# Side-chain swaps in a nanobody against a Pontibacter HEPN domain-containing protein

The target was a HEPN domain-containing protein from Pontibacter.

Target sequence: MEYAAVILSGAAQQLQKLFQTDELQPTHNLQELQQRVAKAVLYLLQTDLSRLLNILYRIDVEEQQVKQAMLAPSEPEVAERIARLIIKRELQKAQTRFIYRAN

Starting nanobody sequence: QWQLVESGGGLVQAGGSLRLSCTASGFIDRIFLIGWYRQTAGNEREWVAFILREGKAFYADSVKGRFTISRDNAKNTVYLQMNSLKPEDTAVYYCAAIDERRIGNVHWGQGTPVTVSS

The predicted pose of the binder on its target:
């Protein structure tokens, strides 16, 4: 699924604020954003799991999906699955903000 | 409302071991994760380990290989086996639980002090 550059940049900017990091700078490439978010998630899985869970709560990721992702067989795979959930939700919110601004 | 009761803290020499216990009561069916934080004076609480109901455990890098979290669901009790203790592990250890309906909220026990002497 391709997303307009403004939607991807909006999601990346919001995630940069939530993770408090410069490593999530805006990009036009969804796969690159996925990889960067997965690295940020993996870091928190290994250093501060409660901060990661708080971020997921603030993003409004469904709790059952988070639990299912955490059952993945390795920490890198847990991080990749959680990153997909984060990006999906943030893209949905960015699209909603774009629509309401146009109206 | 959950109640979390810790025990097992104490004084131990470096290289030694302790086992902490945390028993949960209340609305325990909604516990998403349960585990441990620790806090030294003047610092924020630091995450140590969590365990899912299904038994999968997650550890902070600073304790991997030395600490083991386990769970006895029949007793609603979580254990933290702490081996190869270092003076840096000196802290108050708090049992902590995460509600599956509000994963941003951490519910705390009262804490149990652990001192590791050099």
């Amino acid at each position: 699924m391709e997303y307009a550059a403004v939607i991807l940049s909006g999601a990346a900017q919001q995630l940069q604020k939530l993770f408090q990091t410069d490593e999530l700078q805006p990009t036009h490439n969804l796969q690159e954003l996925q990889q960067r978010v997965a690295k940020a998630v993996l870091y928190l899985l290994q250093t501060d799991l409660s901060r990661l869970l708080n971020i997921l709560y603030r993003i409004d990721v469904e709790e059952q999906q988070v639990k299912q992702a955490m059952l993945a067989p390795s920490e890198p795979e847990v991080a990749e699955r959680i990153a997909r959930l984060i990006i999906k939700r943030e893209l949905q919110k960015a699209q909603t903000r774009f629509i309401y601004r146009a109206n | 409302q959950w109640q979390l009761v810790e025990s097992g803290g104490g004084l131990v020499q470096a290289g030694g071991s302790l086992r902490l216990s945390c028993t949960a009561s209340g609305f325990i069916d909604r516990i998403f994760l349960i585990g441990w934080y620790r806090q030294t004076a003047g610092n924020e609480r630091e995450w140590v380990a969590f365990i899912l109901r299904e038994g999968k455990a997650f550890y902070a890098d600073s304790v991997k290989g030395r600490f083991t979290i386990s769970r006895d669901n029949a007793k609603n009790t979580v254990y933290l086996q702490m081996n190869s203790l270092k003076p840096e592990d000196t802290a108050v250890y708090y049992c902590a639980a995460i509600d599956e309906r509000r994963i941003g909220n951490v519910h705390w026990g009262q804490g149990t002090p652990v001192t590791v002497s050099s």

All structures and binding effects here were computed rather than measured, so experiments might show something different.

## Aromatic side chains in CDR1 and CDR2

The first variant combined F32->L in the binder's CDR1 with F58->Y in CDR2 (numbered sequentially along the chain). There was reason to expect much weaker binding than with the starting design, which remained the current lead. F32 had rested against the target's helical residues V66, K67 and M70, and F58 against the target's L45, L49 and M70. The variant could not be placed reliably on the target, so its contacts were unknown. Removing one ring or adding a hydroxyl to the other could each have disturbed this largely nonpolar fit.

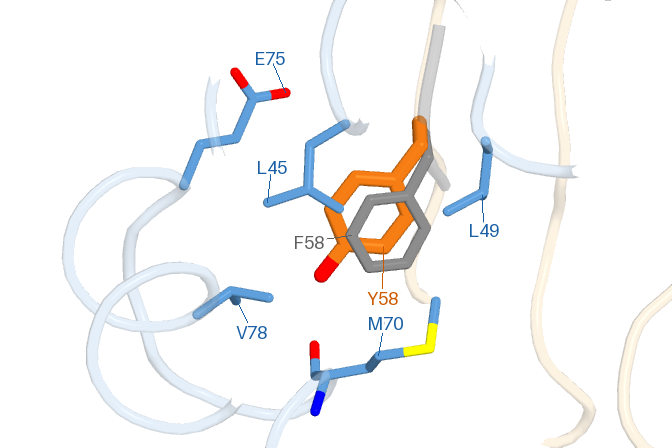
F58->Y is laid onto the earlier design's pose, with the old side chain gray, the new one orange and target residues L45, L49 and M70 blue. These views use one predicted model apiece and draw its polar contacts as dashes; the description keeps to bonds found in a majority of the models.

## The CDR3 loop

The CDR3 swaps E100->R and I103->L were together likely beneficial for binding, relative to the current lead. The binder's E100 had only grazed the target's E63, a like charge, whereas R100 lay against it and formed a salt bridge. L103 kept isoleucine's contacts with the target's E63 and V66 and also reached its L53. Charge pairing and broader hydrophobic contact were both plausible causes, though neither swap was isolated. Both were carried forward in the new lead.

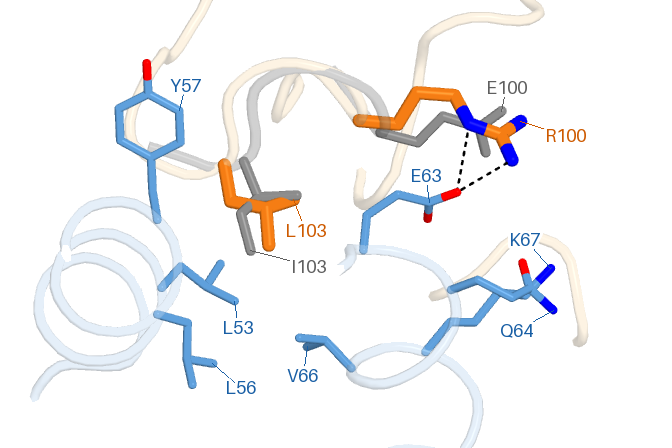
E100->R and I103->L are shown with target residues including L53, E63 and V66.

In predicted binding, I98->L with R102->K made the binder far inferior to the current lead. I98 had touched the target's L53, while R102 had lain against the target's Y57 and hydrogen-bonded to it. No dependable bound arrangement emerged. Both swaps were chemically conservative, but leucine branches differently from isoleucine and lysine lacks arginine's flat guanidinium group, and either difference may have mattered.

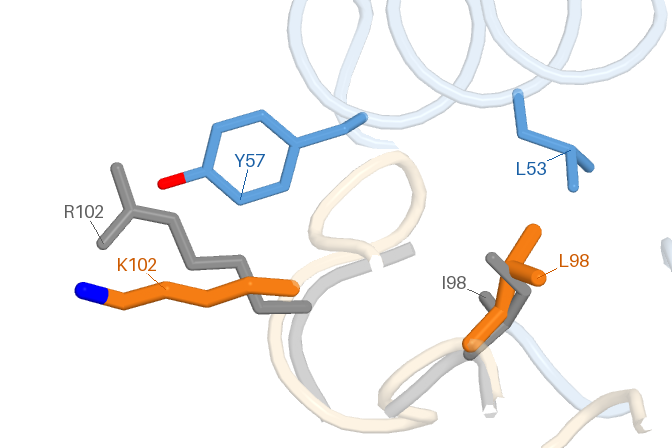
I98->L and R102->K appear beside target residues L53 and Y57.

There was reason to expect that R102->I alone made binding weaker than the current lead's. Isoleucine still contacted the target's Y57, but its hydrocarbon side chain could not supply the hydrogen bond. This suggested that arginine offered the tyrosine something beyond a surface to lean on.

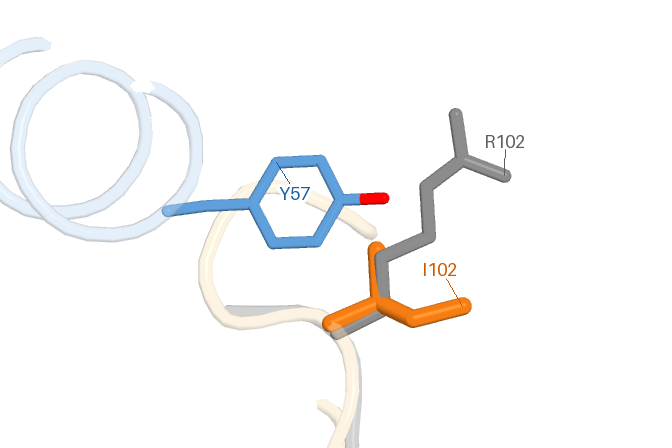
R102->I is shown next to the target's Y57.

## CDR1 and CDR2 along the target helix carrying M70

Pairing L52->F with F58->Y in CDR2 was likely very detrimental to binding, relative to the current lead. L52 had met the target's L71, and F58 had covered the target's L45, L49 and M70. The new complex was too uncertain to interpret. Both swaps added bulk, so crowding was possible, as was a poorly accommodated hydroxyl. F58->Y had now appeared in two poor variants, each time with another swap that could have been responsible.

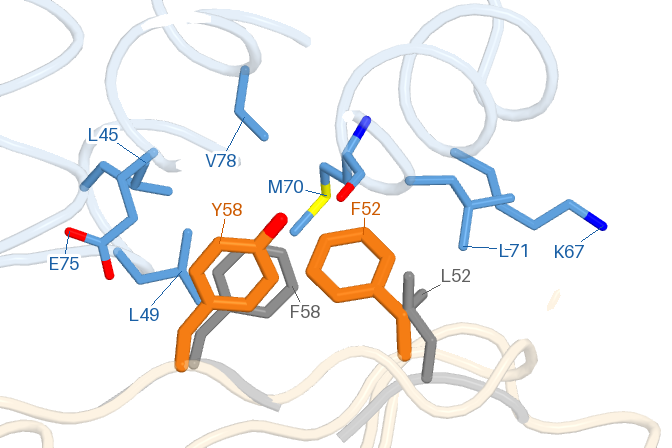
L52->F and F58->Y are laid onto the earlier design's pose near target residues L45, L49, M70 and L71.

In terms of modelled binding, F32->R left the binder far inferior to the current lead. The lead's F32 ring contacted the target's E63, V66, K67 and M70, and with arginine no convincing pose was found. Although arginine could in principle pair with E63, it would also bring positive charge toward K67 and two nonpolar side chains, which probably suited the patch poorly.

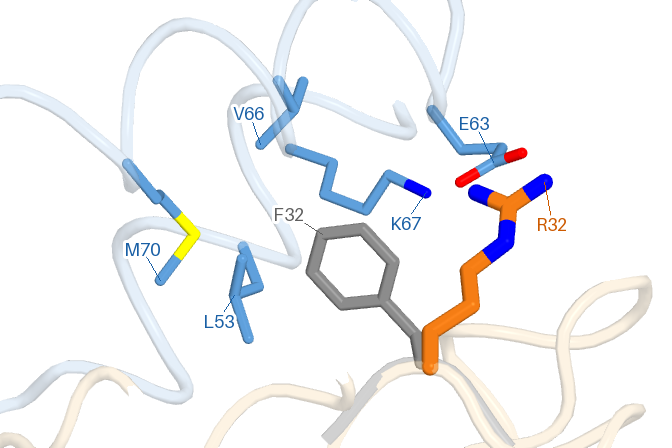
F32->R is laid onto the earlier design's pose among target residues L53, E63, V66, K67 and M70.

With F32->Y, there was reason to expect much weaker binding than with the current lead. Tyrosine retained the ring that had fitted against the target's E63, V66, K67 and M70, yet the binder's placement became unreliable. The only addition was a hydroxyl, so the site may have lacked either room or a hydrogen-bond partner for it.

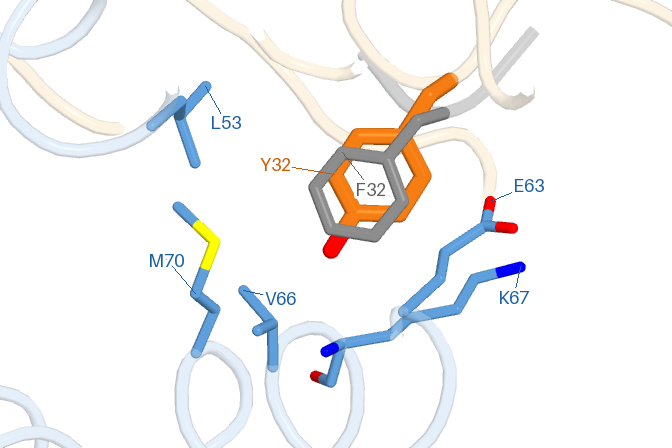
F32->Y is shown with target residues L53, E63, V66, K67 and M70.

## Loop contacts around the target's L53 and A72

The CDR3 pair I98->L and G104->T was likely highly detrimental to binding, compared with the current lead. I98 had sat against the target's L53, and G104 had just brushed the target's L53, N54 and Y57. The variant gave no trustworthy contacts. Glycine fits tight spaces and permits backbone angles that threonine disfavors, so the loop may have been distorted. However, I98->L was also present in an earlier poor variant and remained a possible cause.

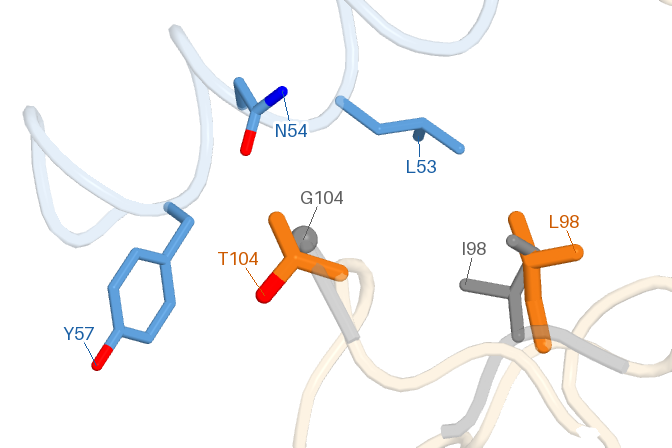
I98->L and G104->T appear with target residues L53, N54 and Y57.

For predicted binding, K56->R in CDR2 with L103->H in CDR3 made the binder far inferior to the current lead. K56 had hydrogen-bonded to the target's backbone at M70 and A72, and L103 had nestled among the target's L53, E63 and V66. No clear binding mode remained. Arginine preserved the charge but altered the hydrogen-bond geometry, while histidine put a polar ring in an aliphatic position. Their effects could not be separated.

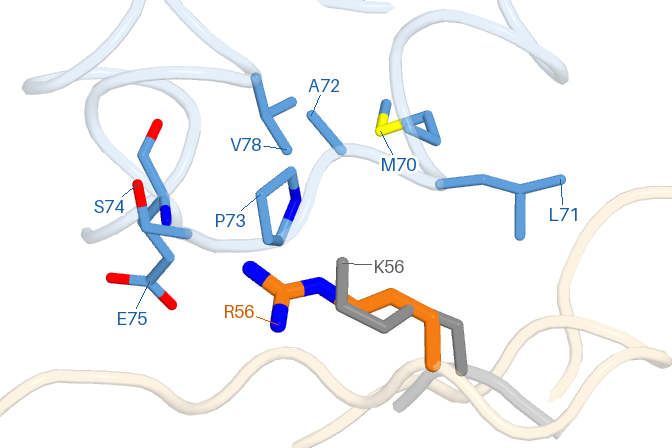
K56->R is shown near target residues M70, L71, A72 and P73.

## Neighboring positions in CDR1

There was reason to expect that F32->L on its own made binding much weaker than the current lead's. Phenylalanine had spanned the target's E63, V66, K67 and M70, whereas the leucine variant had no well-defined pose. Hydrophobicity alone therefore seemed insufficient, and the ring's size and flat shape probably mattered.

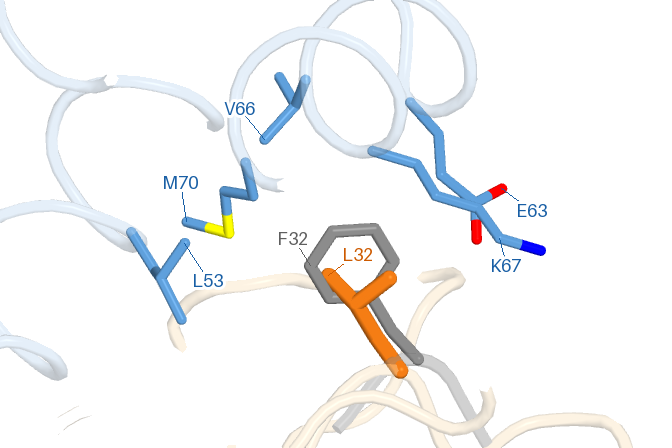
F32->L appears among target residues L53, E63, V66, K67 and M70.

The adjacent swap L33->A was likely beneficial for binding, relative to the current lead. L33 had touched the target's M70, while alanine made no consistent target contact. Around it, the binder's F32 gained contact with the target's L53, and the binder's F50 with the target's S50. The binder's L52 shifted from the target's L71 to M70, and framework residue W47 lost a hydrogen bond to the target's T47 backbone. A smaller side chain may have let its neighbors settle more favorably. A33 joined R100 and L103 in the new lead.

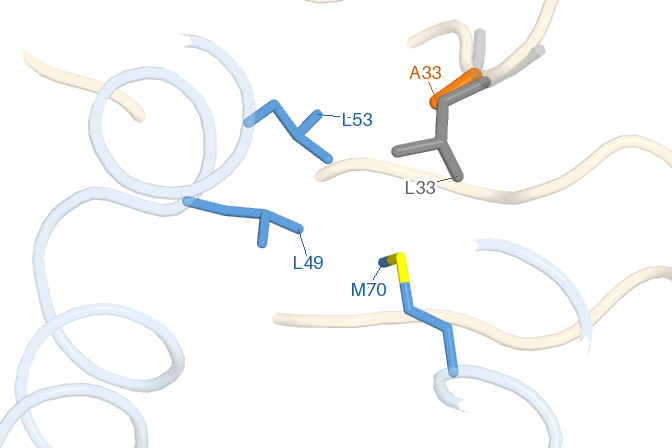
L33->A is shown with target residues L49, L53 and M70.

## Packing and hydrogen bonds from CDR2 and CDR3

In computed binding, F50->S in CDR2 with R102->L in CDR3 left the binder far inferior to the current lead. F50 had covered the target's L49 and S50, and R102 had engaged the target's Y57. The variant could not be positioned with confidence. Leucine, like isoleucine before it, could not replace arginine's hydrogen bond, and serine removed a broad nonpolar surface. Both losses may have contributed.

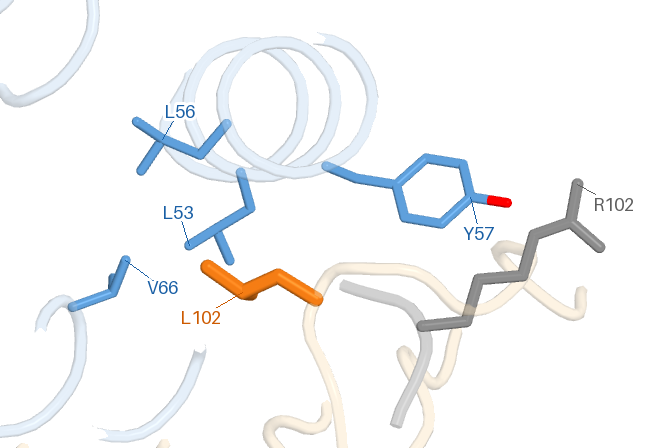
R102->L appears with target residues L53, L56, Y57 and V66.

There was reason to expect that K56->P made binding much weaker than the current lead's. Lysine had hydrogen-bonded to the target's backbone at M70 and A72 and leaned on L71, where a helix gave way to a loop. Proline only skimmed M70 and L71, and the binder's E54 also lost contact with L71. Helix ends of this kind expose carbonyl oxygens, which probably suited lysine's amino group, whereas proline had no hydrogen to donate.

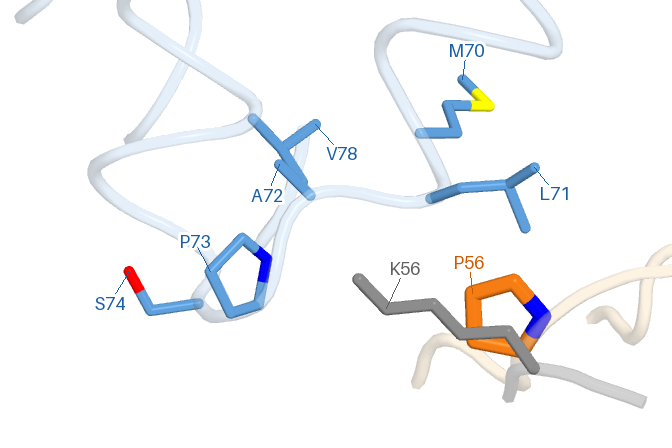
K56->P is shown beside target residues M70, L71, A72 and P73.

## The target surface between L53 and E63

F32->I was likely very detrimental to binding, relative to the current lead. In this lead, F32 touched the target's L53, E63, K67 and M70, but isoleucine yielded no reliable complex. As with leucine, a branched aliphatic group apparently could not stand in for the ring.

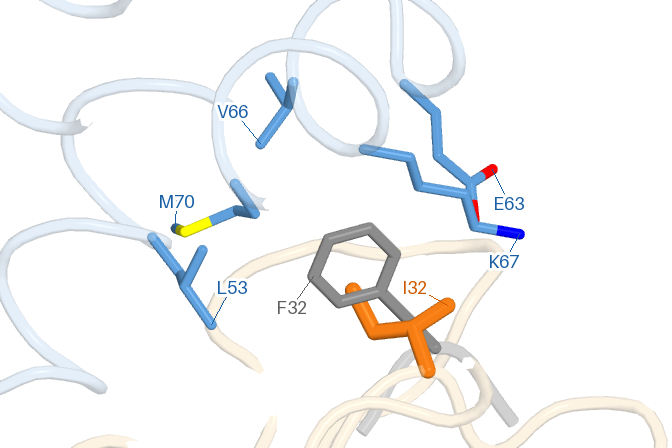
F32->I is shown among target residues L53, E63, V66, K67 and M70.

In terms of predicted binding, L103->R made the binder far inferior to the current lead. Leucine's contacts with the target's L53, E63 and V66 gave way to contact with its Y57 and a backbone hydrogen bond with its N54. Elsewhere, the binder's F58 and I98 gained contacts, but its Y37 lost a hydrogen bond to the target's S50. The binder's F32 and W47 also parted from the target's E63 and D48, respectively. The long, charged side chain seemed to fit leucine's site poorly and to shift the wider interface.

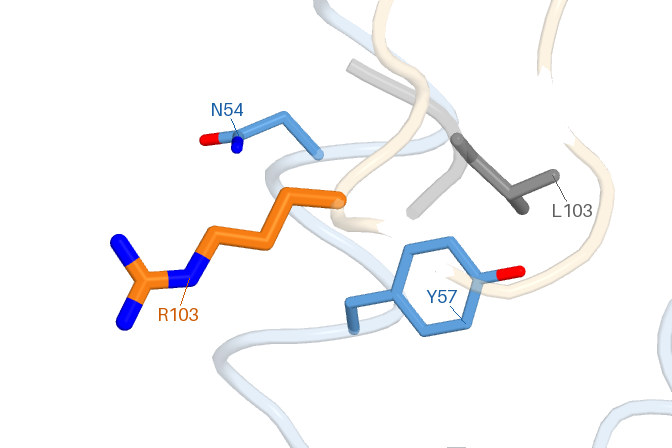
L103->R is shown near target residues N54 and Y57, with the old binder laid onto the new pose.

For F32->H combined with L103->V, there was reason to expect much weaker binding than with the current lead. F32 and L103 had both contacted the target's L53 and E63, and their replacements produced no credible pose. Histidine is smaller and more polar than phenylalanine, and valine is shorter than leucine, so either could have left this shared surface poorly covered.

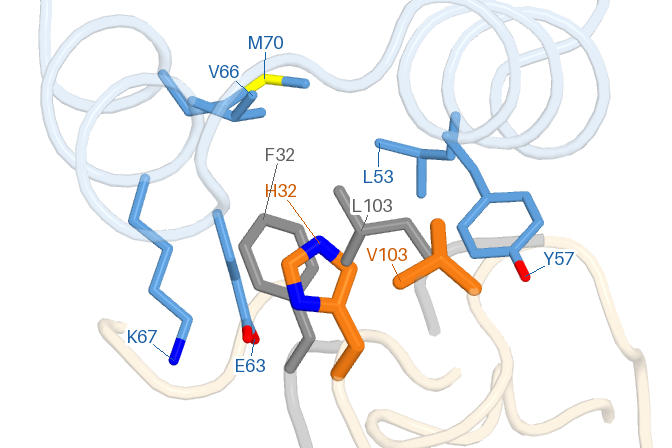
F32->H and L103->V appear with target residues including L53, E63, V66 and M70.

## The interface as a whole

The best design overall carried L33->A, E100->R and I103->L. It was predicted to bind far better than the start, with moderate confidence in its modelled interface.

Final sequence: QWQLVESGGGLVQAGGSLRLSCTASGFIDRIFAIGWYRQTAGNEREWVAFILREGKAFYADSVKGRFTISRDNAKNTVYLQMNSLKPEDTAVYYCAAIDRRRLGNVHWGQGTPVTVSS

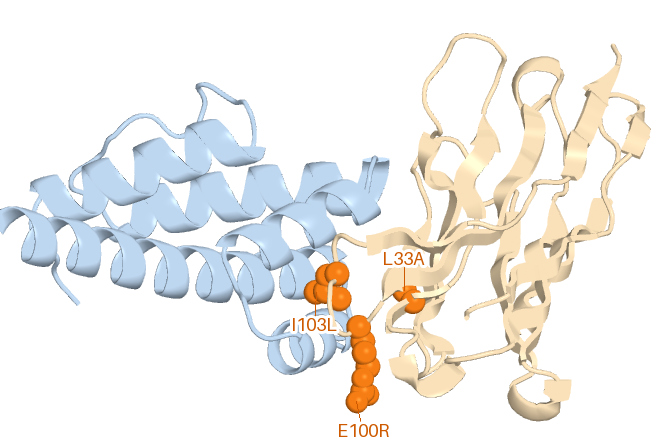
The whole final complex shows the target in pale blue and the binder in pale orange, with side chains that differ from the start as orange spheres.

The predictions favored closely fitted nonpolar side chains over the target's helices. Phenylalanine at binder position 32 was the clearest preference, with arginine, tyrosine, leucine and isoleucine each strongly disfavored. Beside it, position 33 did better with small alanine than with leucine. The binder's L103 covered the target's L53, E63 and V66, and arginine there was a swap to avoid. R100 was favored together with L103, although it contacted the target's E63 without the salt bridge in the final model.

The predictions also favored hydrogen-bonding side chains at two binder positions: K56 for the target's backbone at M70 and A72, and R102 for the target's Y57. Proline and isoleucine, respectively, were poorer choices. The binder's hydrophobic F50, L52, F58 and I98, along with G104, seemed safest left alone, though they were changed only in paired swaps. Its Y37, W47, E54, D61 and K64 completed the modelled interface and were never varied. Above all, the predictions argued against treating a chemically similar side chain as a safe replacement on this surface.